Designing a minibinder against a Prymnesiophyceae hexosyltransferase

This site poses a problem of mixed chemistry. A binder has to satisfy the backbone hydrogen-bonding groups of a β-strand, cover the aromatic and aliphatic side chains around it, and accommodate an acidic loop next door. The target is a hexosyltransferase from Prymnesiophyceae, and the sequence used may be a single domain of it. All structures and binding effects here are computed, not measured, and may be mistaken.

Target sequence: MWEWEDEFSRLCYLDADMLLLKNCDELLGDRLCGGAALHAVPECSCVSGRSGGCPYLSPPAGAPPAHYFNAGLLVLSPCRATAEAMRAALAASDLASFAFAEQDFLNRYFAHDRGAAGAGPPCSWRALPWCFNATKGLYARHRGLCRLGEVRILHFTMAKPWDLRHPCHAGFERLNALWHAAFADPASLPRATLRAVLQEKRERESQGGGV

Starting minibinder, 73 residues: MDLDALTNLNLRLDPGAKLSVELRETEDGPELLVEVKQPGQPQDIRIFAGLQPDPERGYVPKSVIFALKKPRS

Structure prediction before any mutation:
């Protein structure tokens, strides 16, 4: 991807288990993604049991700098120098130490945000808003933040909606219904999404909170 | 392959936009290549959809790249 500097000004990578609910053209433009080599959405670590490190817990005046991003959505500007540096870093890496080989490697390579050494690698990734990569974990663990009407891209982590036999679909029926609606008829997705948003709002109101 | 799994990116296409589709074999397997030419836009888009074998369906998607071409001239 980074080696494509001669032909492309911007790339947007998506995993196949993602569903776009709203227009995302700004990911390819310069206004949101023009300032850094890589843009990605911070990972919600609450599902992994690392709640103390989750950027979506109790943000004081905004999200703190994230230590780890989800690689399901990557927005980048190709740069041959970056490709060469990454290739060298990968060749020197102990791959046996990585739990998720590509995502862990990318997070180690681009997660250098110390700024302590002037000769250190540049700060190489910037956080995107959660709505561009709303994981099932974020939906489940951050219901006050993750409002379906604000989601741009759903990311079907964990049990996949097309795996009907998977035992772990409980609690995700609303999201899985959107996937199946898009599969059956893509033109129906906006209406199906609106219905799901309105149902979510009614459920929140019946719970007396309204937030 | 189910294109619905890949097709829900809302690209705004101008009237008169042209799409061409090519299925290519690569060292990593088959790849769907889509060229999007939009005369009213400053930059064209190329879409790379990587495919992986599936015993029941033949091929299923594994990743999609939307690539913004550098401006013409």
């Amino acid at each position: 991807m980074w080696e494509w500097e001669d032909e492309f000004s911007r790339l947007c990578y998506l995993d196949a288990d993602m569903l776009l609910l709203k227009n995302c053209d700004e990911l390819l433009g310069d206004r949101l993604c023009g300032g850094a080599a890589l843009h990605a959405v911070p990972e919600c670590s609450c599902v992994s049991g690392r709640s103390g490190g989750c950027p979506y817990l109790s943000p004081p005046a905004g999200a703190p700098p994230a230590h780890y991003f989800n690689a399901g959505l990557l927005v980048l500007s190709p740069c041959r120098a970056t490709a060469e540096a990454m290739r060298a870093a990968l060749a020197a890496s102990d791959l046996a130490s990585f739990a998720f080989a590509e995502q862990d490697f990318l997070n180690r390579y681009f997660a250098h945000d110390r700024g302590a050494a002037g000769a250190g690698p540049p700060c190489s990734w910037r956080a995107l808003p959660w709505c561009f990569n709303a994981t099932k974990g974020l939906y489940a663990r951050h219901r006050g933040l993750c409002r379906l009407g604000e989601v741009r891209i759903l990311h079907f982590t964990m049990a996949k909606p097309w795996d009907l036999r998977h035992p772990c679909h409980a609690g995700f029926e609303r999201l899985n219904a959107l996937w199946h609606a898009a599969f059956a008829d893509p033109a129906s997705l906006p209406r199906a999404t609106l219905r799901a948003v309105l149902q979510e709002k009614r459920e929140r109101e019946s719970q007396g909170g309204g937030v | 392959m189910d294109l619905d799994a890949l097709t829900n990116l809302n690209l705004r296409l101008d009237p008169g936009a042209k799409l061409s589709v090519e299925l290519r074999e690569t060292e990593d397997g088959p790849e769907l290549l889509v060229e999007v030419k939009q005369p009213g836009q400053p930059q064209d888009i190329r879409i790379f959809a990587g495919l992986q074998p599936d015993p029941e369906r033949g091929y299923v998607p594994k990743s999609v790249i939307f690539a913004l071409k550098k401006p013409r001239s």

In the starting model, binder Val64, Phe66 and Leu68 pair through their backbones with the target strand running from Ser9 to Leu14, and binder Lys70 continues onto the acidic loop. Each step below makes one or more replacements in the parent sequence, meaning the best design so far, and is judged against it. Target residues are always labelled as such, and all others belong to the binder.

Step 1 is p.Asp2Trp + p.Asp4Leu + p.Leu11Arg + p.Leu68Val. Asp2 and Leu11 have no stable target contacts, and Asp4 rests on target Pro186. Leu68 makes backbone hydrogen bonds with target Ser9 and Arg10 and lies against target Arg10 and Leu28. The combination is predicted to be damaging. Val68 keeps the leucine's contacts, Leu4 also reaches target Ala182 and Phe183, and Met1 meets target Trp179, but Gln43 loses its hydrogen bond to target Ser9. The extra nonpolar contact apparently fails to offset a cost that cannot be traced to one replacement.

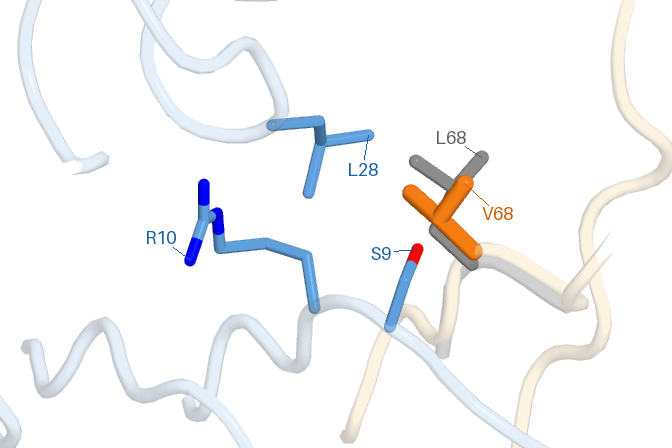
The p.Leu68Val site with target Ser9, Arg10 and Leu28, showing the old side chain in gray, the new one in orange and target residues in blue. The close-ups each come from a single predicted structure, whose polar contacts are dashed; only those that persist from model to model count as bonds in the text.

Step 2 combines p.Asp4Ala + p.Leu9Pro + p.Leu68Asp. Asp4 touches target Pro186, Leu9 has no lasting partner, and Leu68 sits on the target strand. The predicted effect is severely damaging, and the binder can no longer be placed reliably. Proline may disrupt a binder strand by removing a backbone NH, while aspartate brings charge to a spot that held a hydrocarbon.

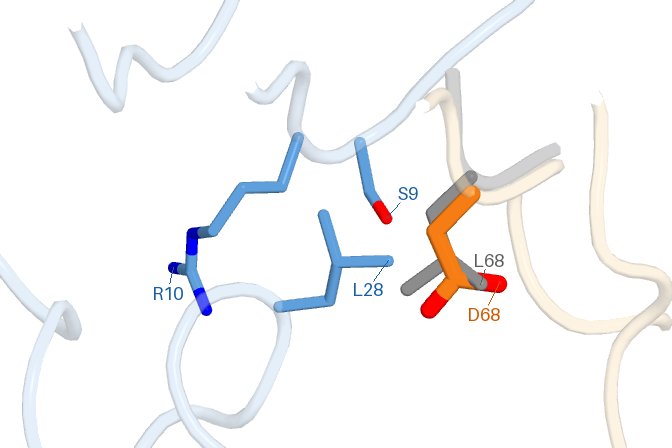
The p.Leu68Asp site with target Ser9, Arg10 and Leu28.

Step 3 makes p.Leu68Glu alone, changing the side chain that lies against target Arg10 and Leu28. This is predicted to be strongly damaging, with no dependable binding arrangement. Although glutamate could in principle pair with the arginine, the likely problem is the cost of stripping water from a carboxylate beside target Leu28.

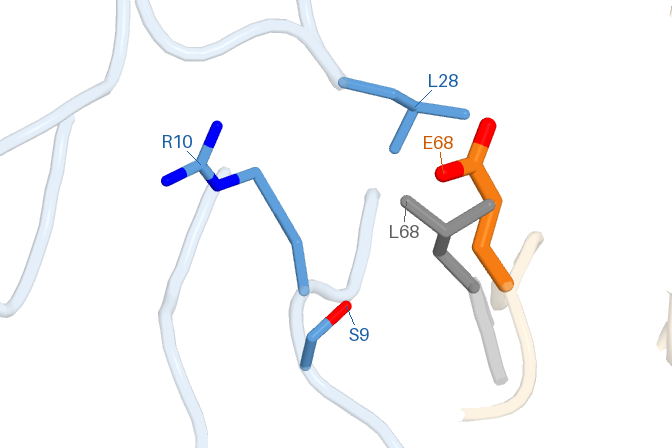
The p.Leu68Glu site with target Ser9, Arg10 and Leu28.

Step 4 introduces p.Asn10Asp + p.Ala67Gly + p.Leu68Ile + p.Lys69Trp. Asn10 grazes target Leu20 and Leu21, while Ala67 and Lys69, on either side of the strand-pairing Leu68, both touch target Phe8. The set is predicted to be very damaging, and no well-defined complex emerges. A flexible glycine and a bulky tryptophan could each unsettle the pairing strand, so the isoleucine cannot be judged separately.

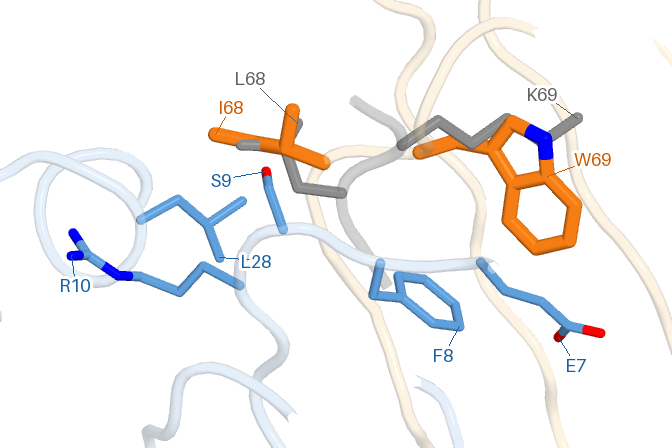
The p.Leu68Ile + p.Lys69Trp sites with target Glu7 to Arg10 and Leu28.

Step 5 is p.Asn10Leu + p.Gln43His + p.Arg46Lys. Asn10 has only its glancing contacts, Gln43 hydrogen-bonds to target Ser9, and Arg46 forms a salt bridge with target Glu7 while leaning on target Phe8. Together these are predicted to be damaging. Leu10 gains packing with target Leu20 and Cys24 and backbone bonds with target Cys24 and Asp25. Lys46 preserves the arginine's contacts, and Lys69 adds a salt bridge to target Glu7. His43, however, only brushes target Ser9. As in step 1, the missing hydrogen bond may matter more than the gains.

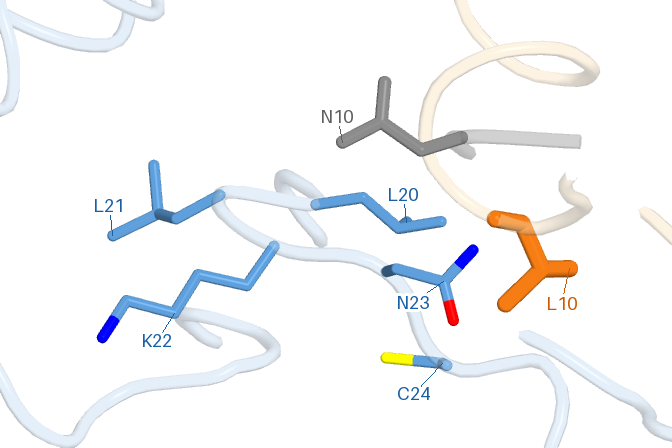
The p.Asn10Leu site with target Leu20 to Cys24.

Step 6, p.Asn10Gln, lengthens the amide side chain that skims target Leu20 and Leu21. It is predicted to be tolerated, with no real change, and the parent sequence stays. Gln10 has no persistent target contact, suggesting that the original light touch contributes little.

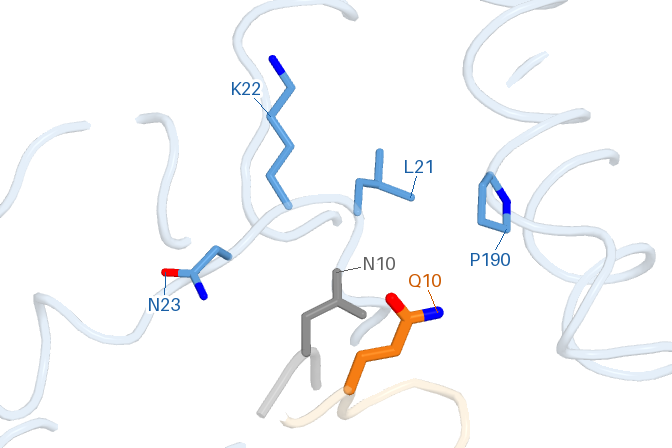
The p.Asn10Gln site with target Leu21, Lys22, Asn23 and Pro190.

Step 7 applies p.Val64Leu + p.Leu68Met + p.Lys70Val. Val64 pairs with target Leu14, and Leu68 with target Ser9 and Arg10. Lys70 lies along target Asp6 to Ser9 and hydrogen-bonds to the backbone of target Glu5 and Glu7. The prediction is strongly damaging, leaving the binder's position uncertain. Removing a long, positive side chain from the acidic loop is a plausible cause, although both ends of the pairing strand also change.

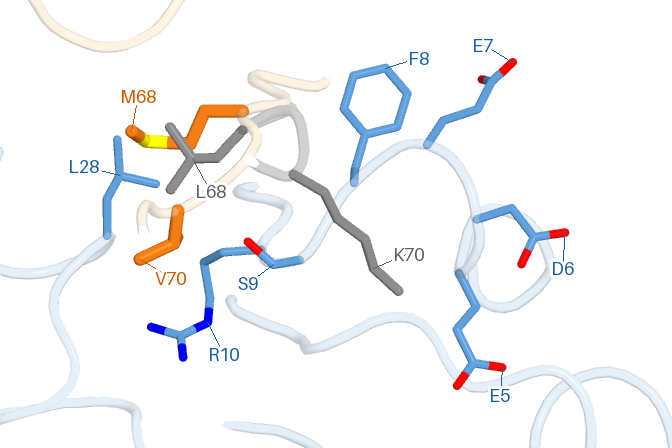
The p.Leu68Met + p.Lys70Val sites with target Glu5 to Arg10 and Leu28.

Step 8 makes p.Gln43Asp + p.Lys69Val + p.Lys70Tyr, where the old residues contact target Ser9, target Phe8 and the target's acidic loop, respectively. These replacements are predicted to be severely damaging, and the model settles on no trustworthy placement. Losing two lysines and adding an aspartate makes this region more negative, which probably suits the loop's carboxylates poorly.

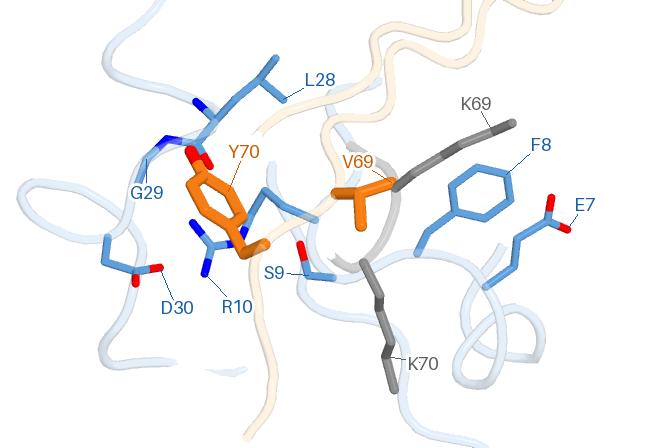
The p.Lys70Tyr + p.Lys69Val sites, with the variant laid onto the earlier design's pose, beside target Glu7 to Arg10 and Leu28 to Asp30.

Step 9 is p.Leu9Phe, at a strand position with no stable target contact. The ring is predicted to be tolerated but brings no gain and is not kept. Phe9 just reaches target Leu20, while Leu68 loses contact with target Leu28. Both shifts may be minor, or they may cancel.

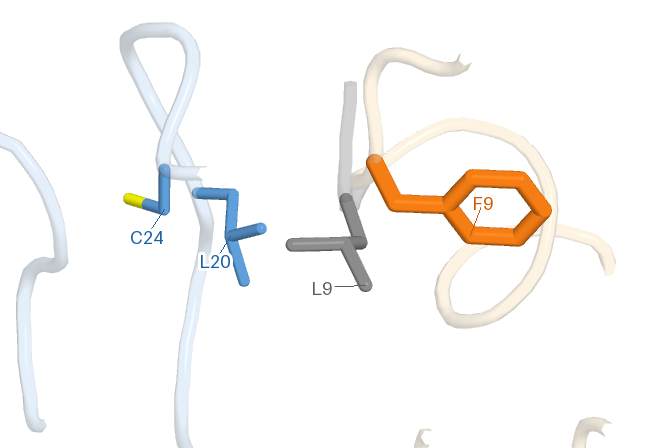
The p.Leu9Phe site with target Leu20 and Cys24.

Step 10, p.Asp2Ser, removes a charge from a loop residue with no regular target partner. Predicted binding is essentially unchanged, so the replacement is tolerated without being adopted. Ser2 only grazes target Phe183, as might be expected of a peripheral position.

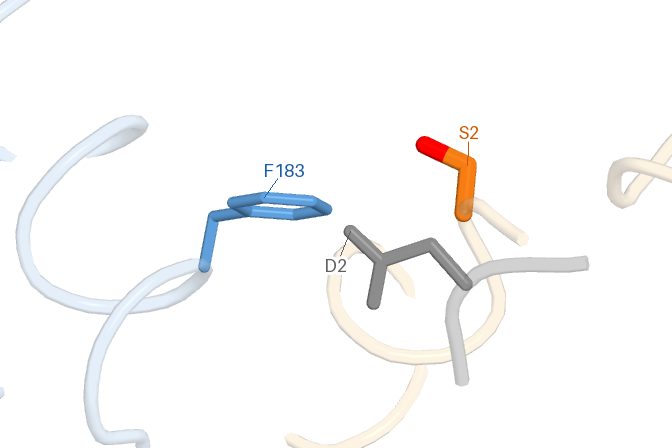
The p.Asp2Ser site with target Phe183.

Step 11 makes p.Phe48Asn, replacing a ring that rests against target Trp4 and Phe8. The change is predicted to be damaging. Asn48 scarcely reaches target Trp4, Leu68 loses target Leu28, and Lys70 loses target Asp6. In this parent sequence, the amide seems a poor substitute beside the aromatic patch, though that need not hold for every polar residue or background.

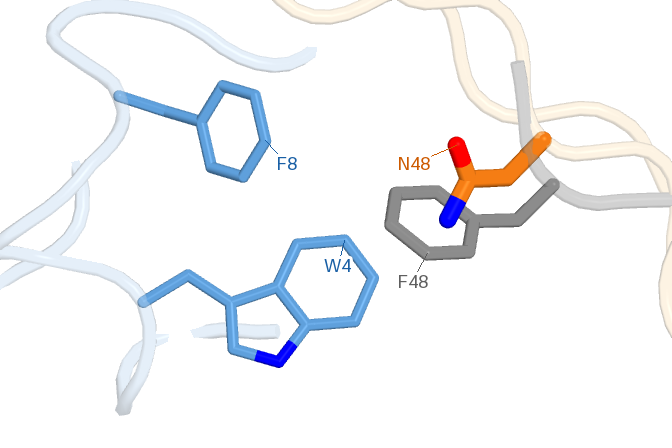
The p.Phe48Asn site with target Trp4 and Phe8.

Step 12 combines p.Asp2Phe + p.Ala5Ile + p.Asn8Phe + p.Ile65Leu. Of the old residues, only Ile65 is steadily engaged, nestling among target Met1, Trp4, Leu11 and Tyr13. The set is predicted to be tolerated, about level with the parent sequence, which is retained. Leu65 keeps target Tyr13 and trades its other partners for target Phe98. The binder's new Phe8 meets target Trp179, and Thr7 meets target Pro186. These peripheral gains may balance a looser fit at position 65.

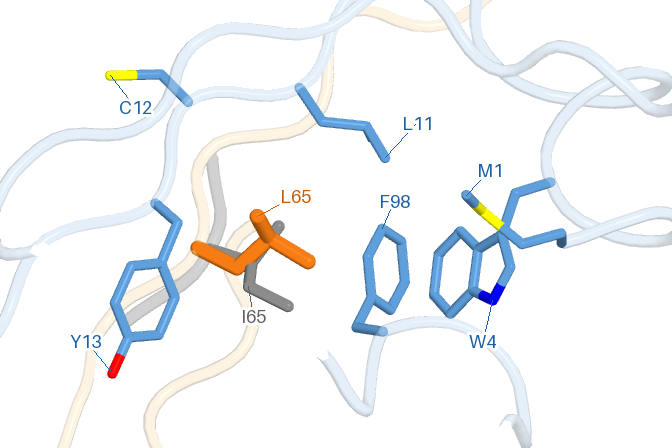
The p.Ile65Leu site with target Met1, Trp4, Leu11, Cys12, Tyr13 and Phe98.

Step 13 introduces p.Asp4Ser + p.Thr7Ile + p.Gly40Asp + p.Phe66Tyr. Asp4 touches target Pro186, Thr7 and Gly40 lack stable contacts, and Phe66 pairs with the backbone of target Cys12 while lying against target Leu14. This is predicted to be advantageous, and all four replacements enter the parent sequence. Tyr66 keeps those contacts and extends to target Leu28, Ser4 brushes target Phe183, and Ile7 and Asp40 remain unengaged. Elsewhere, Leu6 meets target Phe183, Asn10 hydrogen-bonds to target Asn23, and Arg12 gains a backbone hydrogen bond to target Asp25. The benefit may come from the tyrosine, from a broader resettling of the binder, or from both.

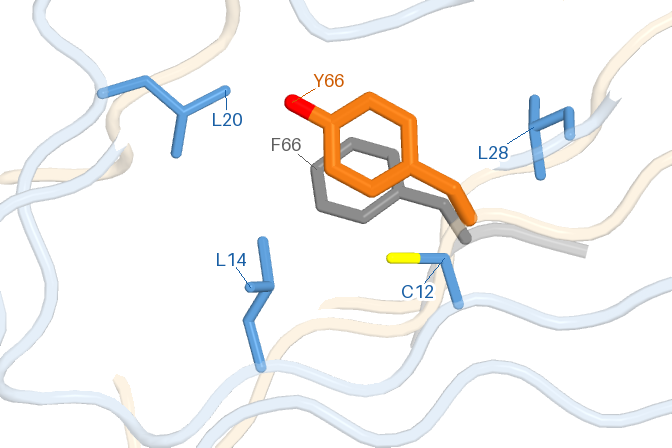
The p.Phe66Tyr site with target Cys12, Leu14, Leu20 and Leu28.

Step 14 is p.Leu6Ile + p.Phe48Tyr + p.Arg57Lys + p.Leu68Lys. Leu6 touches target Trp179 and Phe183, and Arg57 also touches the latter. Phe48 covers target Trp4 and Phe8, and Leu68 lies against target Arg10 and Leu28. The predicted result is damaging. Tyr48, Lys57 and Lys68 keep the earlier contacts, and Lys68 adds a hydrogen bond to the backbone of target Leu28. However, Ile6 loses target Trp179, Asn10 loses its bond to target Asn23, and Lys70 loses target Asp6. These scattered losses may explain the decline. Unlike glutamate, lysine at 68 is compatible with the modelled strand pairing.

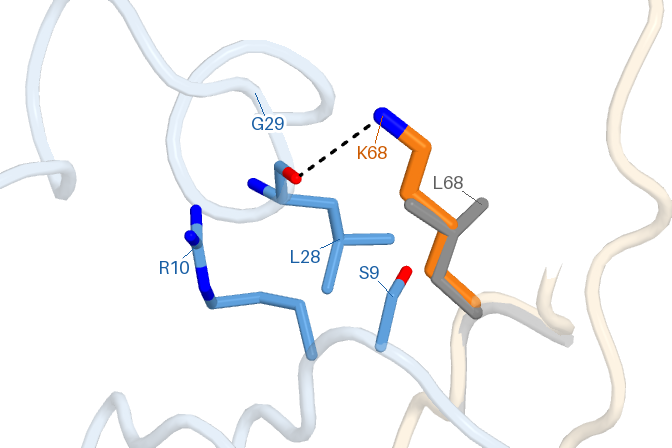
The p.Leu68Lys site with target Ser9, Arg10, Leu28 and Gly29.

Step 15, p.Gln38Asn, shortens a loop side chain with no lasting target contact. The replacement is predicted to be advantageous and is carried forward. Asn38 has no stable partner either, and backbone hydrogen bonds from Arg12 to target Asp25 and from Leu68 to target Ser9 disappear, though the strand pairing itself remains. The contacts do not explain this gain.

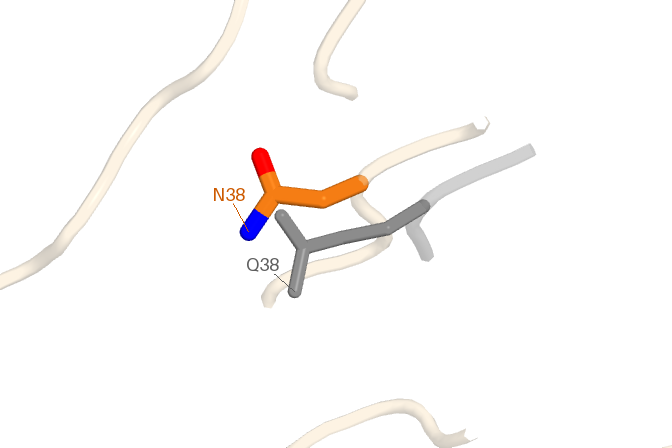
The p.Gln38Asn site, with no target residue near enough to be drawn.

Step 16 applies p.Glu56Leu + p.Ile65Glu + p.Tyr66Ile. Glu56 has no regular partner, Ile65 sits among target Met1, Trp4, Leu11 and Tyr13, and Tyr66 contacts target Cys12, Leu14 and Leu28. The combination is predicted to be severely damaging, with no reliable complex. A carboxylate in the nonpolar cluster is a likely cause, given that leucine is accommodated there in step 12, but losing the ring at 66 may also contribute.

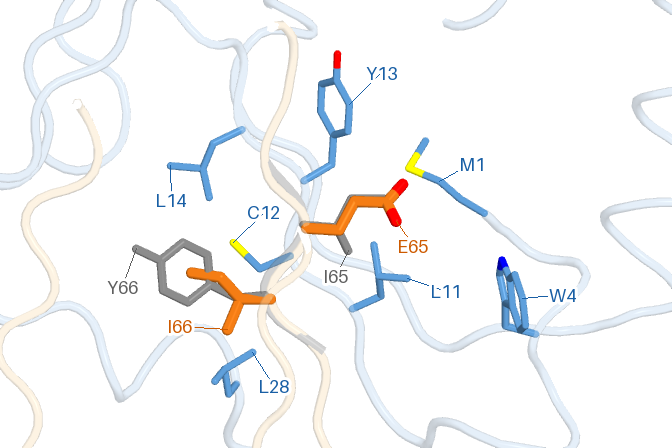
The p.Tyr66Ile + p.Ile65Glu sites with target Met1, Trp4, Leu11 to Leu14 and Leu28.

Step 17 makes p.Ile45Tyr + p.Ala67Met + p.Leu68Lys. Ile45 and Leu68 both touch target Leu28, Leu68 also rests on target Arg10, and Ala67 meets target Phe8. A strongly damaging effect is predicted. Tyr45 and Lys68 retain target Leu28, and Met67 spreads onto target Trp4 and Leu11. Meanwhile Phe48 loses target Phe8, Ile65 loses target Trp4, Gln43 loses its bond to target Ser9, and position 68 no longer packs against target Arg10. The larger methionine may be crowding out its neighbours.

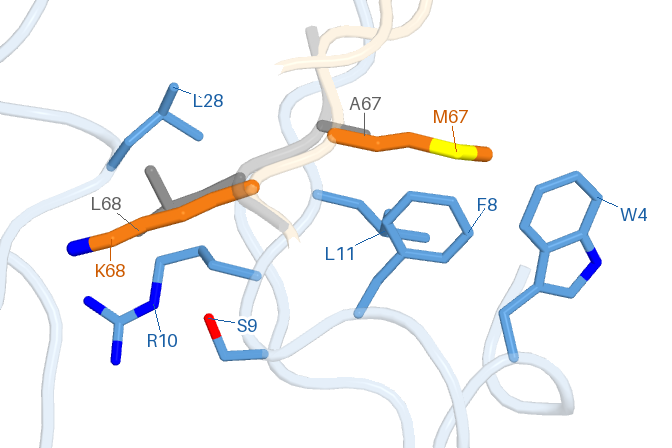
The p.Leu68Lys + p.Ala67Met sites with target Trp4, Phe8 to Leu11 and Leu28.

Step 18 combines p.Leu6Ser + p.Phe48Ser + p.Val64Ile. Leu6 touches target Phe183, Phe48 covers target Trp4 and Phe8, and Val64 pairs with target Leu14. The set is predicted to be advantageous and joins the parent sequence. Ser6 and Ile64 keep the earlier contacts, while Ser48 has no stable partner. Asn10 gains a hydrogen bond to the backbone of target Asn23, Ile45 reaches target Asp25, and Leu68 stops packing against target Arg10. Given step 11, the gain is surprising. The other replacements may outweigh the loss of the ring, or serine may fit where asparagine does not. The contacts leave this unresolved.

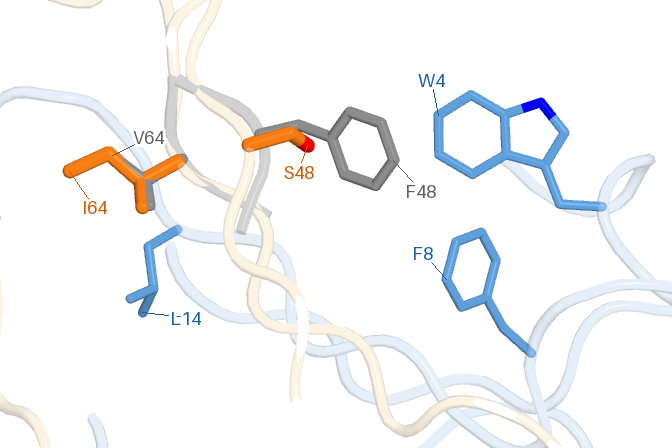
The p.Val64Ile + p.Phe48Ser sites with target Trp4, Phe8 and Leu14.

The best design overall comes from step 18 and carries p.Asp4Ser + p.Leu6Ser + p.Thr7Ile + p.Gln38Asn + p.Gly40Asp + p.Phe48Ser + p.Val64Ile + p.Phe66Tyr. It is predicted to be far better than the start, and its interface is modelled with confidence.

Final sequence: MDLSASINLNLRLDPGAKLSVELRETEDGPELLVEVKNPDQPQDIRISAGLQPDPERGYVPKSIIYALKKPRS

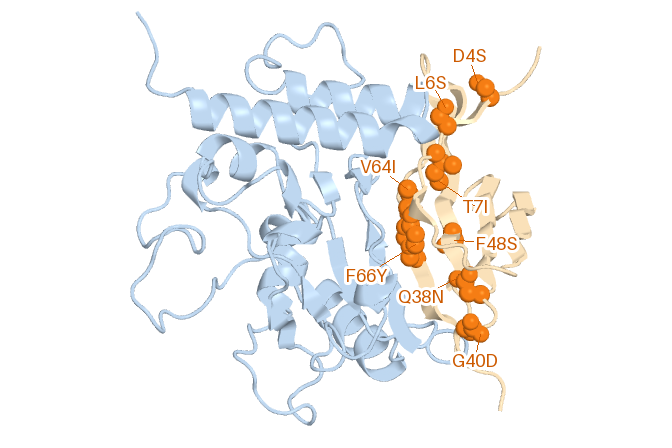
The whole final complex, with the target in pale blue, the binder in pale orange and side chains that differ from the start as orange spheres.

The predictions favor a binder whose residues 64 to 68 pair with the target strand from Ser9 to Leu14. Along it they favor valine or isoleucine at 64, an aliphatic residue at 65 for the cluster around target Tyr13, an aromatic ring at 66 over target Leu14, a small alanine at 67, and leucine at 68 beside target Leu28. Toward the acidic loop they favor keeping Arg46, Lys69 and Lys70, with Gln43 hydrogen-bonding to target Ser9. Supporting contacts come from Asn10 at target Asn23, Ile45 at target Leu28, Ser6 and Asn8 at target Phe183, and Arg57 at target Trp162.

The clearest things to avoid, each predicted from a single replacement, are glutamate at 68 and, less severely, asparagine at 48, although a ring at 48 is not essential. Combined replacements also argue against proline at 9, negative charge at 65, glycine or bulk at 67, and removing the lysines at 69 and 70. In these models, added contacts do not by themselves improve a design, especially when they displace existing ones around the paired strands.